A tryptophan sits at one end of the binding site on the target, a DMP19 (DNA mimic protein) C-terminal domain-containing protein from Opitutaceae. Nothing here was measured: the structures and outcomes alike are computed predictions.

Target sequence: MNADLAMQRALDRLKRLGFAGLSEEEKTLAAIWHFESKVANAGFERYFKTVDGELARHAPAAFRAVEARTQAEIAEQANAVFGPGGVPTDPRLREQALRTLSDEARRTFDALERRYFESARDLEDRLARYLERHAPAAR

Starting minibinder: SEVERLEAYYRELLARVEASGDEIAAERLEKRYREFSDLVRSGRADERDKRFFRRILLFFEVELR

Co-folded model of the target and the binder:
């Protein structure tokens, strides 16, 4: 199965069922696609403003599950900008934190974005291997 | 060629992003293209780079609705 198709399906199911209703594989795919698409389009600040908080907290584990260790580190470091408690699941608390970002935190987001696009070209291959390991039964 | 098809898709997509009024997305899409184009001109773009750029274009297209 094409990885992009599987990821789009996972996002459709996220809308219908919510995060808790997804399988572990669906959580992995949804977290990665949302991370990538928002970071590419609008950067980390918009990503955190718009993402489901549970999905954002899951992103490091999702990248580890597909053996994308560099991307897992990037997602973990981006989440750590919110402090030791991690990404707030409450969107109001998350937005408040984003409004009070230091200049250092903003520079951290910029650097993480650059590192992501410098290092992510093999992610599609990793996603394909992940789908093979977890069976083609997306139907 | 595949590079020519990707560049044609990029140009079409950029025009649609610009028409939507999303200046941030347009600037970021142009940035992703410059990075890809630099690899092509330097002879360093492999099949993985082409697939990655195609995937990036899809991210912008999906966000247009």
């Amino acid at each position: 199965m094409n990885a992009d198709l599987a990821m789009q399906r996972a996002l459709d199911r996220l809308k219908r069922l919510g995060f808790a209703g997804l399988s572990e594989e669906e959580k992995t795919l949804a977290a990665i696609w949302h991370f990538e698409s928002k970071v590419a389009n609008a950067g980390f600040e918009r990503y955190f403003k718009t993402v489901d908080g549970e999905l954002a907290r899951h992103a490091p584990a999702a990248f580890r599950a597909v053996e994308a260790r560099t991307q897992a580190e990037i997602a973990e470091q981006a989440n750590a900008v919110f402090g030791p408690g991690g990404v707030p699941t409450d969107p109001r608390l998350r937005e408040q934190a984003l409004r009070t970002l230091s200049d250092e935190a903003r520079r951290t987001f910029d650097a993480l974005e650059r590192r992501y696009f410098e290092s992510a070209r093999d992610l599609e291959d990793r996603l394909a291997r992940y789908l093979e390991r977890h069976a083609p039964a997306a139907r | 060629s595949e590079v020519e098809r990707l560049e044609a898709y990029y140009r079409e997509l950029l025009a649609r992003v610009e028409a939507s009024g999303d200046e941030i997305a347009a600037e970021r899409l142009e940035k992703r293209y410059r990075e890809f184009s630099d690899l092509v001109r330097s002879g360093r773009a492999d099949e993985r780079d082409k697939r990655f750029f195609r995937r990036i274009l899809l991210f912008f297209e999906v966000e247009l609705r």

That tryptophan, Trp33, lay on a target helix running through Glu36, Ser37, Lys38 and Asn41. A neighboring stretch supplied Glu113, Phe117, Arg121 and the acidic Asp122, Glu124 and Asp125. The binder met this surface with its second and third helices. Each trial altered the template, meaning the best design up to that point, beginning with the starting minibinder.

## Trial 1: Position 55

Changing arginine 55 to glutamine made the design underperform by a wide margin in silico. From the binder's third helix, Arg55 had formed salt bridges with the target's Asp4 and Glu36. The variant could not be placed reliably on the target, suggesting that a positive charge here helped anchor the binder.

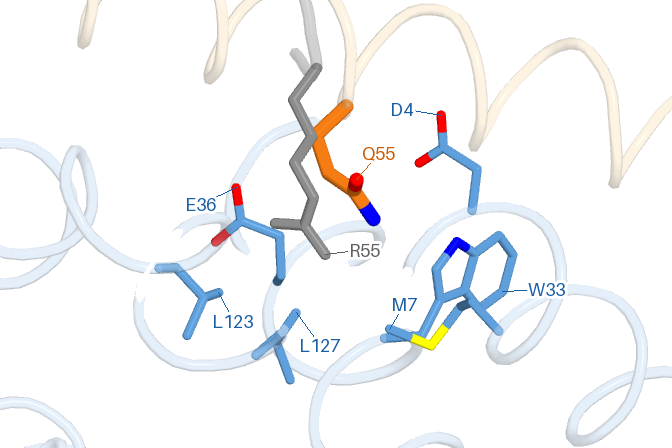
Arginine 55 to glutamine near Asp4, Trp33 and Glu36, with the old side chain gray, the new one orange and target residues blue. The close-ups each come from a single predicted structure, whose polar contacts are dashed; the text follows the consensus of the predictions, so the two can differ.

## Trial 2: Positions 48, 59 and 63

Three third-helix changes, arginine 48 to tyrosine, phenylalanine 59 to alanine and glutamate 63 to aspartate, together underperformed badly. Tyr48 traded a salt bridge with the target's Asp125 for backbone hydrogen bonds to Ala120 and Arg121. Ala59 touched Ser37 but no longer reached Trp33 or Glu36, while Asp63 kept the salt bridge to Lys38. Losing the ring at 59 was a plausible cost, though not separable from the rest.

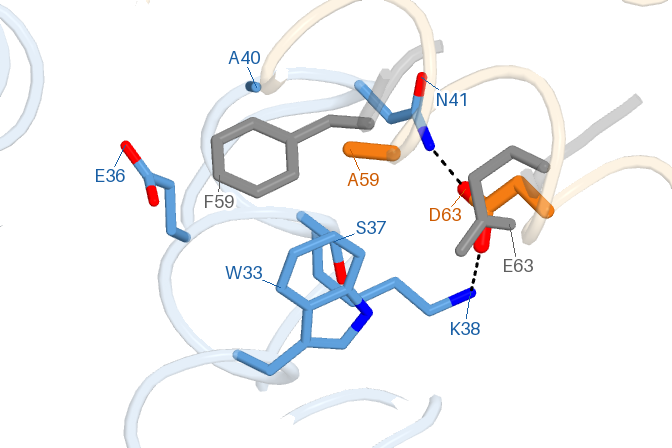
Phenylalanine 59 to alanine and glutamate 63 to aspartate, near the target's Trp33, Ser37 and Lys38.

## Trial 3: Position 59

With phenylalanine 59 changed to tyrosine, the design outperformed the template in silico and replaced it. The ring still lay against the target's Trp33, Glu36 and Ser37, and the added hydroxyl offered a likely advantage, a hydrogen bond to Glu36. The binder's Arg55 also switched from Asp4 to Glu124.

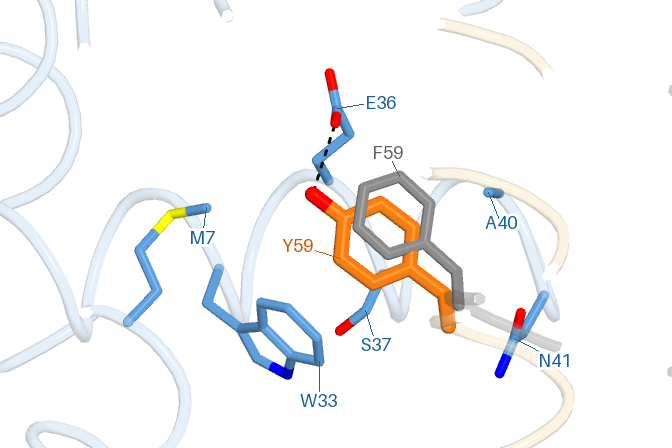
Phenylalanine 59 to tyrosine beside the target's Trp33, Glu36 and Ser37.

## Trial 4: Position 48

Arginine 48 to methionine underperformed heavily. Arg48 had sat close to the like charge of the target's Arg121, whereas Met48 rested against Arg121 and Asp122 without that repulsion. These contacts did not explain the drop, although a positive charge may have suited the acidic surroundings.

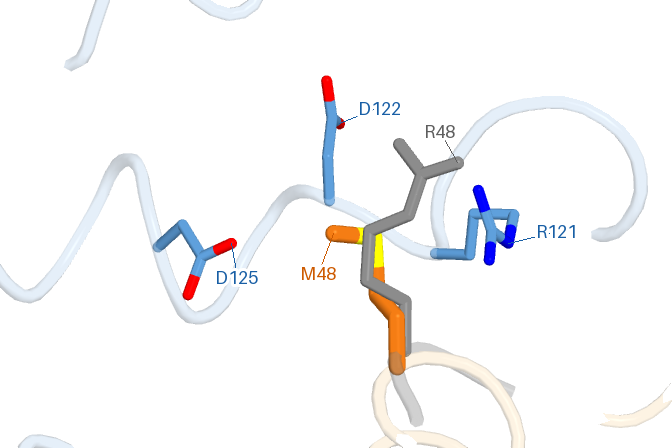
Arginine 48 to methionine near the target's Arg121, Asp122 and Asp125.

## Trial 5: Positions 28, 52 and 59

Combining arginine 28 to histidine, phenylalanine 52 to leucine and tyrosine 59 to phenylalanine left performance about level, and the template stayed. On the second helix, His28 replaced a salt bridge to the target's Glu113 with a hydrogen bond. Leu52 lost touch with Phe117, and Phe59 gave up the hydrogen bond to Glu36. The binder's Asp22 gained a salt bridge with Arg46, so gains and losses may have canceled.

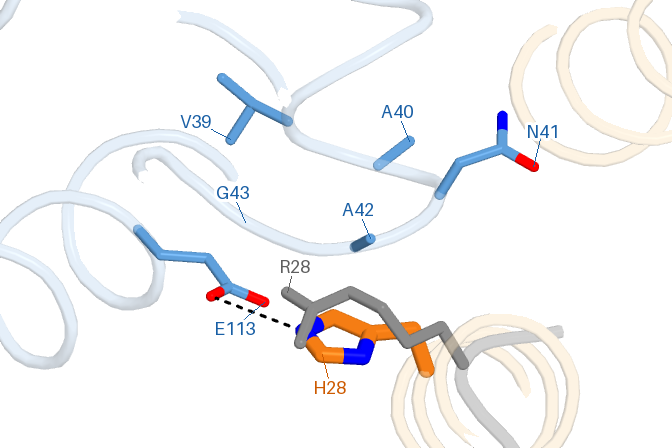
Arginine 28 to histidine near the target's Asn41, Ala42 and Glu113.

## Trial 6: Position 59

The change of tyrosine 59 to proline underperformed in silico. Pro59 still met the target's Trp33 and Ser37 but lost Glu36 entirely. Proline also lacks the backbone hydrogen that a helix needs, so it may have strained the third helix.

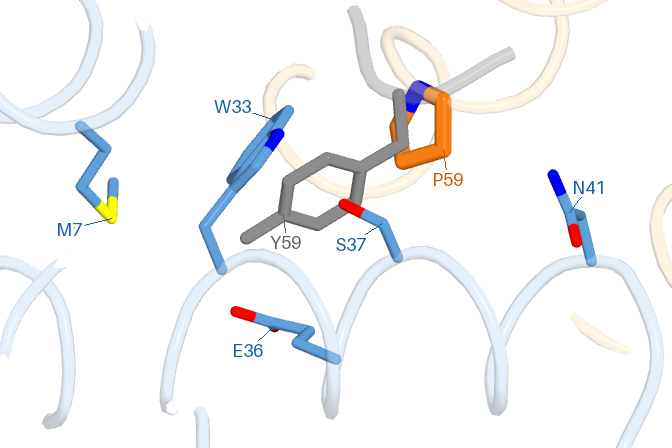
Tyrosine 59 to proline beside the target's Trp33, Glu36 and Ser37.

## Trial 7: Position 52

Changing phenylalanine 52 to asparagine produced a design that greatly underperformed. The third-helix ring had covered the target's Phe117, Ala120 and Arg121. Asn52 hydrogen-bonded to the backbone of Ala120 and Arg121 but left Phe117 behind, and the polar bonds apparently could not replace the hydrophobic bulk.

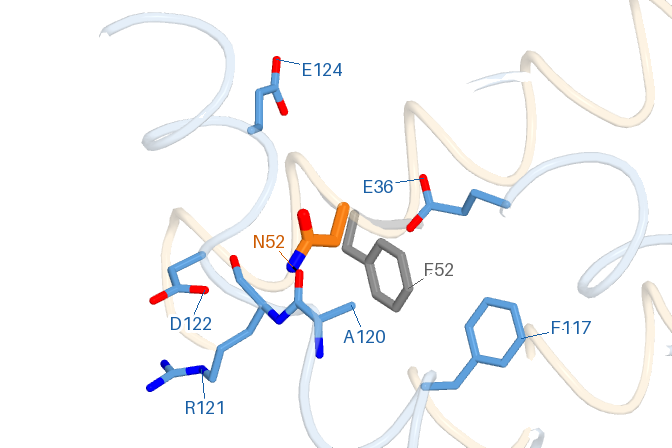
Phenylalanine 52 to asparagine near the target's Phe117, Ala120 and Arg121.

## Trial 8: Position 25

Alanine 25 to arginine outperformed the template in silico and was carried forward. From the second helix, alanine had only grazed the target's Asn41, while arginine lay against it and formed a hydrogen bond. The binder's Asp22 also paired with Arg46, and the backbone of Tyr59 bonded to Asn41. The longer reach probably helped close a gap.

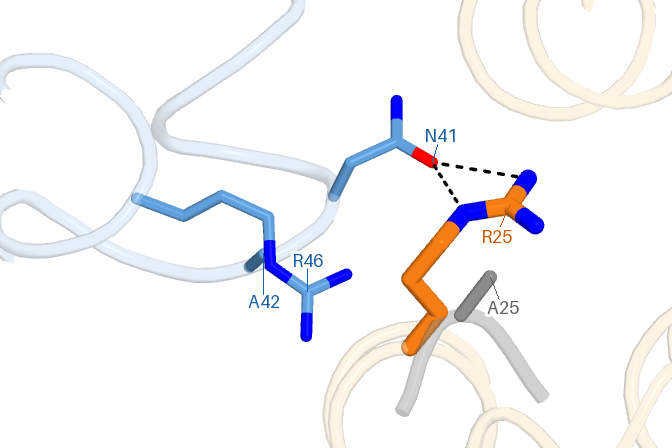
Alanine 25 to arginine near the target's Asn41, Ala42 and Arg46.

## Trial 9: Position 59

When tyrosine 59 was changed to leucine, the design underperformed. Leu59 touched the same target residues, Trp33, Glu36 and Ser37, but offered neither a flat ring nor a hydrogen bond to Glu36. The binder's Asp22 and Ile24 also lost their contacts with Arg46 and Ala42. Hydrophobicity alone seemed insufficient here.

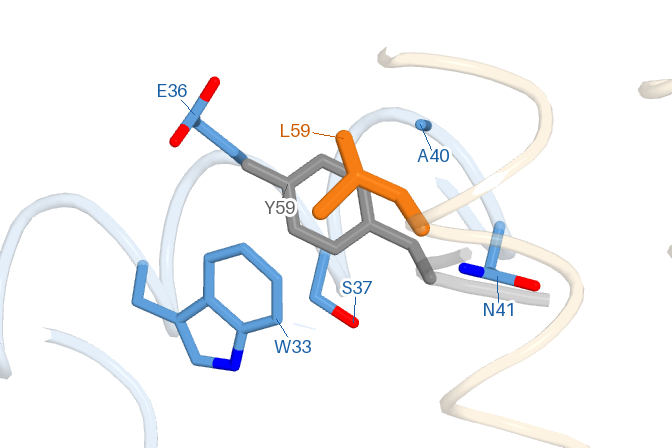
Tyrosine 59 to leucine beside the target's Trp33, Glu36 and Ser37.

## Trial 10: Positions 51, 52 and 60

Together, arginine 51 to glutamine, phenylalanine 52 to histidine and phenylalanine 60 to tyrosine underperformed severely in silico. Gln51 lost the salt bridges to the target's Glu124 and Asp125. His52 bonded to Glu36 and kept Phe117 but lost Arg121, and Tyr60 added a hydrogen bond to the Ala40 backbone. A polar residue at 52 was again a suspect, though its effect was not isolated.

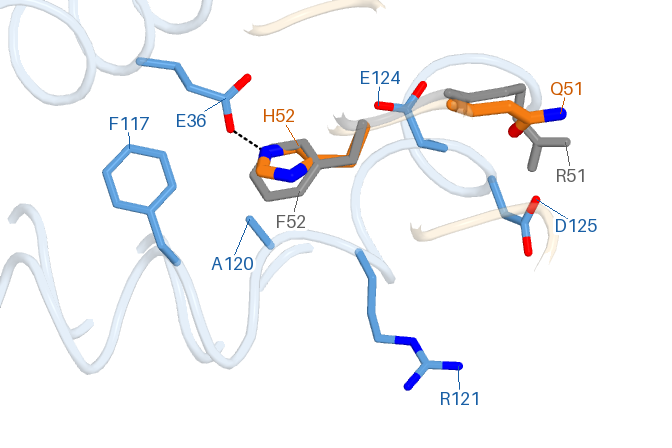
Phenylalanine 52 to histidine and arginine 51 to glutamine, near the target's Glu36, Phe117 and Glu124.

## Trial 11: Position 25

Arginine 25 to leucine roughly matched the template, which kept its arginine. Leu25 lay against the target's Asn41 without a hydrogen bond. Since both side chains did better than alanine, reaching Asn41 probably mattered more than charge or hydrogen bonding.

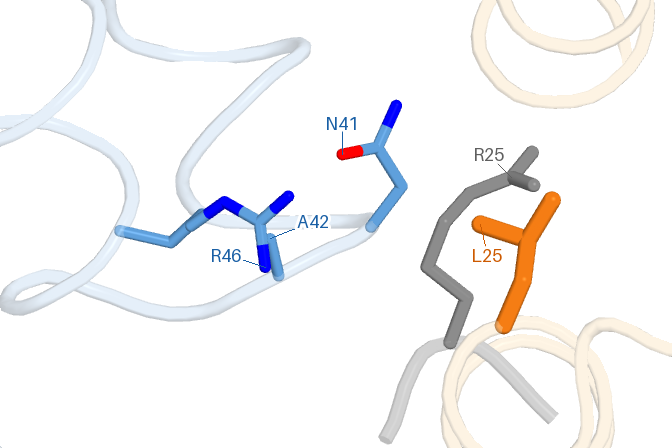
Arginine 25 to leucine near the target's Asn41, Ala42 and Arg46.

## Trial 12: Position 28

Changing arginine 28 to methionine made little difference in silico and was not retained. Met28 stayed against the target's Asn41 and Ala42 but lost the salt bridge to Glu113. The binder's Lys31 picked up that glutamate, which may have compensated.

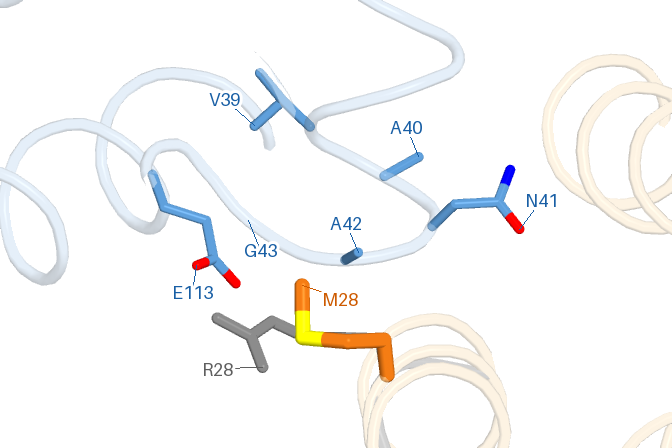
Arginine 28 to methionine near the target's Asn41, Ala42 and Glu113.

## Trial 13: Position 59

A design with tyrosine 59 changed to methionine underperformed. Met59 maintained contact with the target's Trp33, Glu36 and Ser37, but the hydrogen bonds to Glu36 and Asn41 disappeared. As with leucine, a nonpolar chain seemed a poor substitute for a ring bearing a hydroxyl.

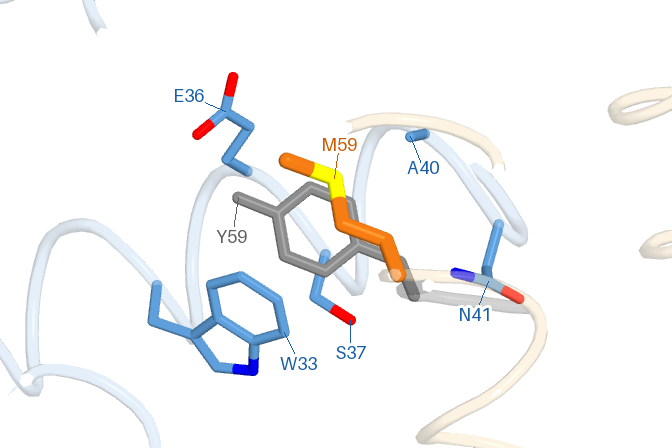
Tyrosine 59 to methionine beside the target's Trp33, Glu36 and Ser37.

## Trial 14: Positions 24, 28 and 32

The second-helix changes isoleucine 24 to serine, arginine 28 to lysine and arginine 32 to glycine underperformed drastically, and no dependable complex emerged. Ile24 had touched the target's Ala42, both arginines had paired with Glu113, and Arg32 had also reached Ala40 and Phe117. Glycine removes the side chain and tends to loosen helices, making it a possible but unproven cause.

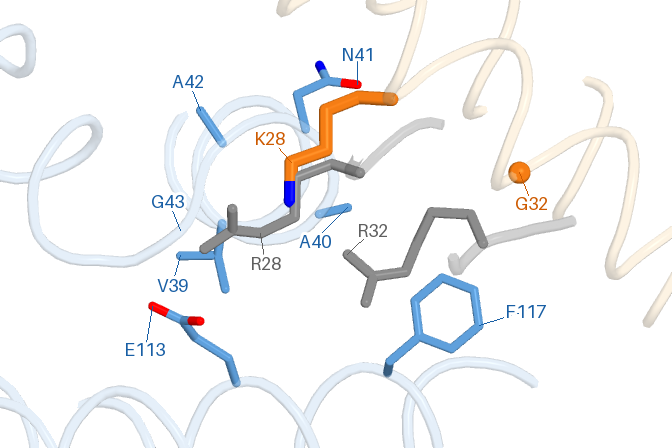
Arginine 28 to lysine and arginine 32 to glycine, near the target's Ala40, Glu113 and Phe117.

## Trial 15: Positions 28, 48 and 52

With arginine 28 to histidine, arginine 48 to lysine and phenylalanine 52 to methionine, the design outperformed the template in silico and took its place. His28 hydrogen-bonded to the target's Glu113 and the Gly43 backbone, while the binder's Lys31 gained a salt bridge to Glu113. Lys48 remained near Arg121 but formed salt bridges with Asp122 and Asp125. Met52 preserved the contacts with Phe117, Ala120 and Arg121. No single change could be credited.

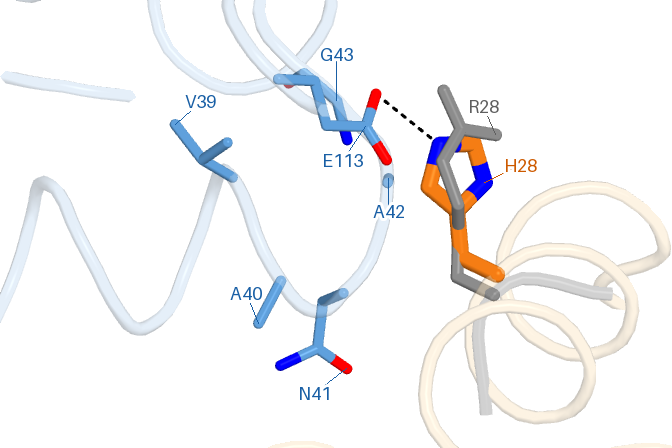
Arginine 28 to histidine near the target's Asn41, Gly43 and Glu113.

## Trial 16: Position 24

Isoleucine 24 to lysine underperformed. Lys24 still touched the target's Ala42, but the binder's Arg25 now lay near the like charge of Arg46, and its Val62 lost contact with Trp33. Extra positive charge may have been unwelcome so close to Arg46.

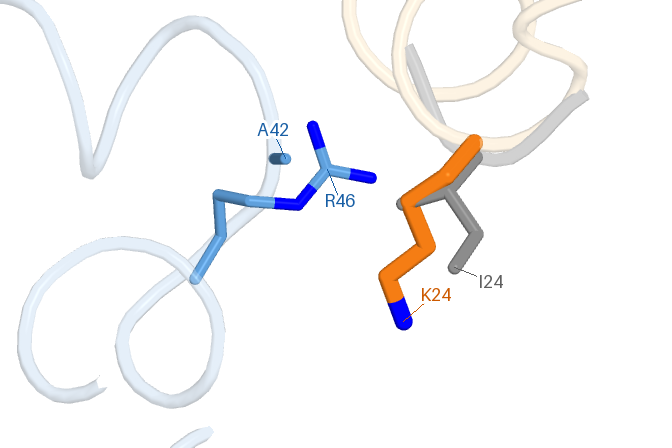
Isoleucine 24 to lysine near the target's Ala42 and Arg46.

## Trial 17: Positions 22, 24 and 46

Changing aspartate 22 to serine, isoleucine 24 to methionine and aspartate 46 to methionine made the design underperform sharply in silico. The aspartates, both in binder loops, had paired with the target's Arg46 and Arg121 respectively, and their replacements made no lasting contact. Met24 still met Ala42, but the binder's Arg25 lost Asn41. The missing charge pairs were a plausible, unisolated cause.

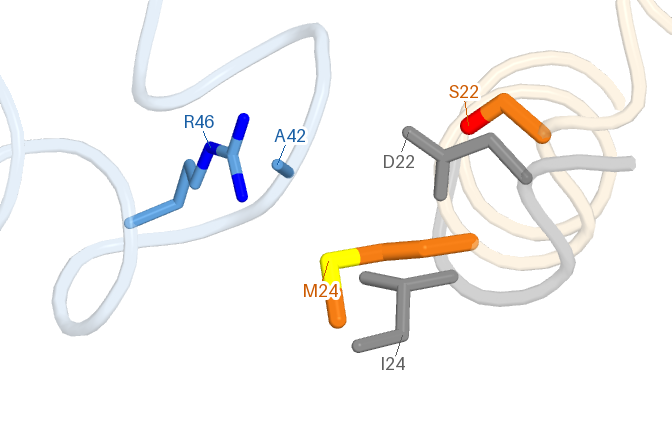
Isoleucine 24 to methionine and aspartate 22 to serine, near the target's Ala42 and Arg46.

## Trial 18: Position 51

Arginine 51 to asparagine performed about as well as the template, which stayed. Arg51 had formed salt bridges with the target's Glu124 and Asp125, whereas Asn51 only brushed Glu124. The bridges seemed dispensable, perhaps because the binder's Lys48 and Arg55 already served those acids.

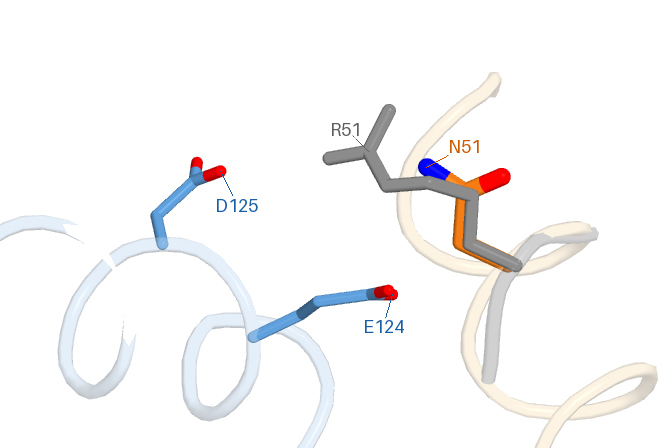
Arginine 51 to asparagine near the target's Glu124 and Asp125.

## What the target wants

The best design came from trial 15 and far outperformed the starting minibinder in silico. It carried Arg25, His28, Lys48, Met52 and Tyr59, and its interface was predicted with confidence.

Final sequence: SEVERLEAYYRELLARVEASGDEIRAEHLEKRYREFSDLVRSGRADEKDKRMFRRILLYFEVELR

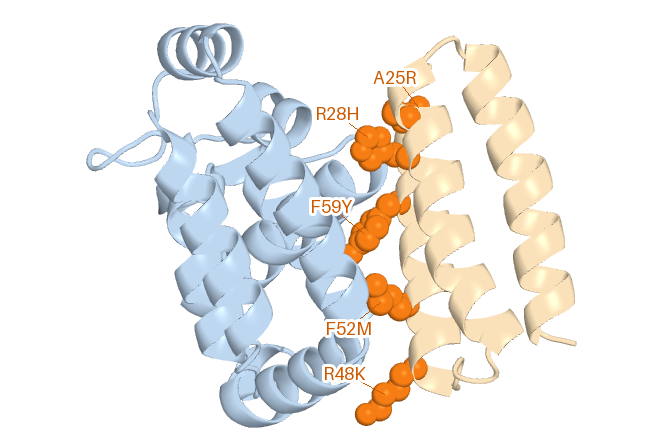
The final complex, with the target pale blue, the binder pale orange and side chains that differ from the start as orange spheres.

On the binder's third helix, the predictions favored tyrosine at 59, lying against the target's Trp33 and bonding to Glu36. They also favored a sizeable hydrophobic residue at 52 by Phe117 and Ala120, and positive charges at 48 and 55 facing the target's acids. Position 51 tolerated losing its charge.

On the second helix, they favored a side chain at 25 long enough to reach the target's Asn41, while 28 accepted arginine, histidine or methionine. Ile24 was preferred to lysine. Arg32 and the loop residues Asp22 and Asp46 looked worth keeping, although they were only changed in combinations.

The predictions argued against glutamine at 55, methionine at 48, a polar residue at 52, and proline or an aliphatic side chain at 59.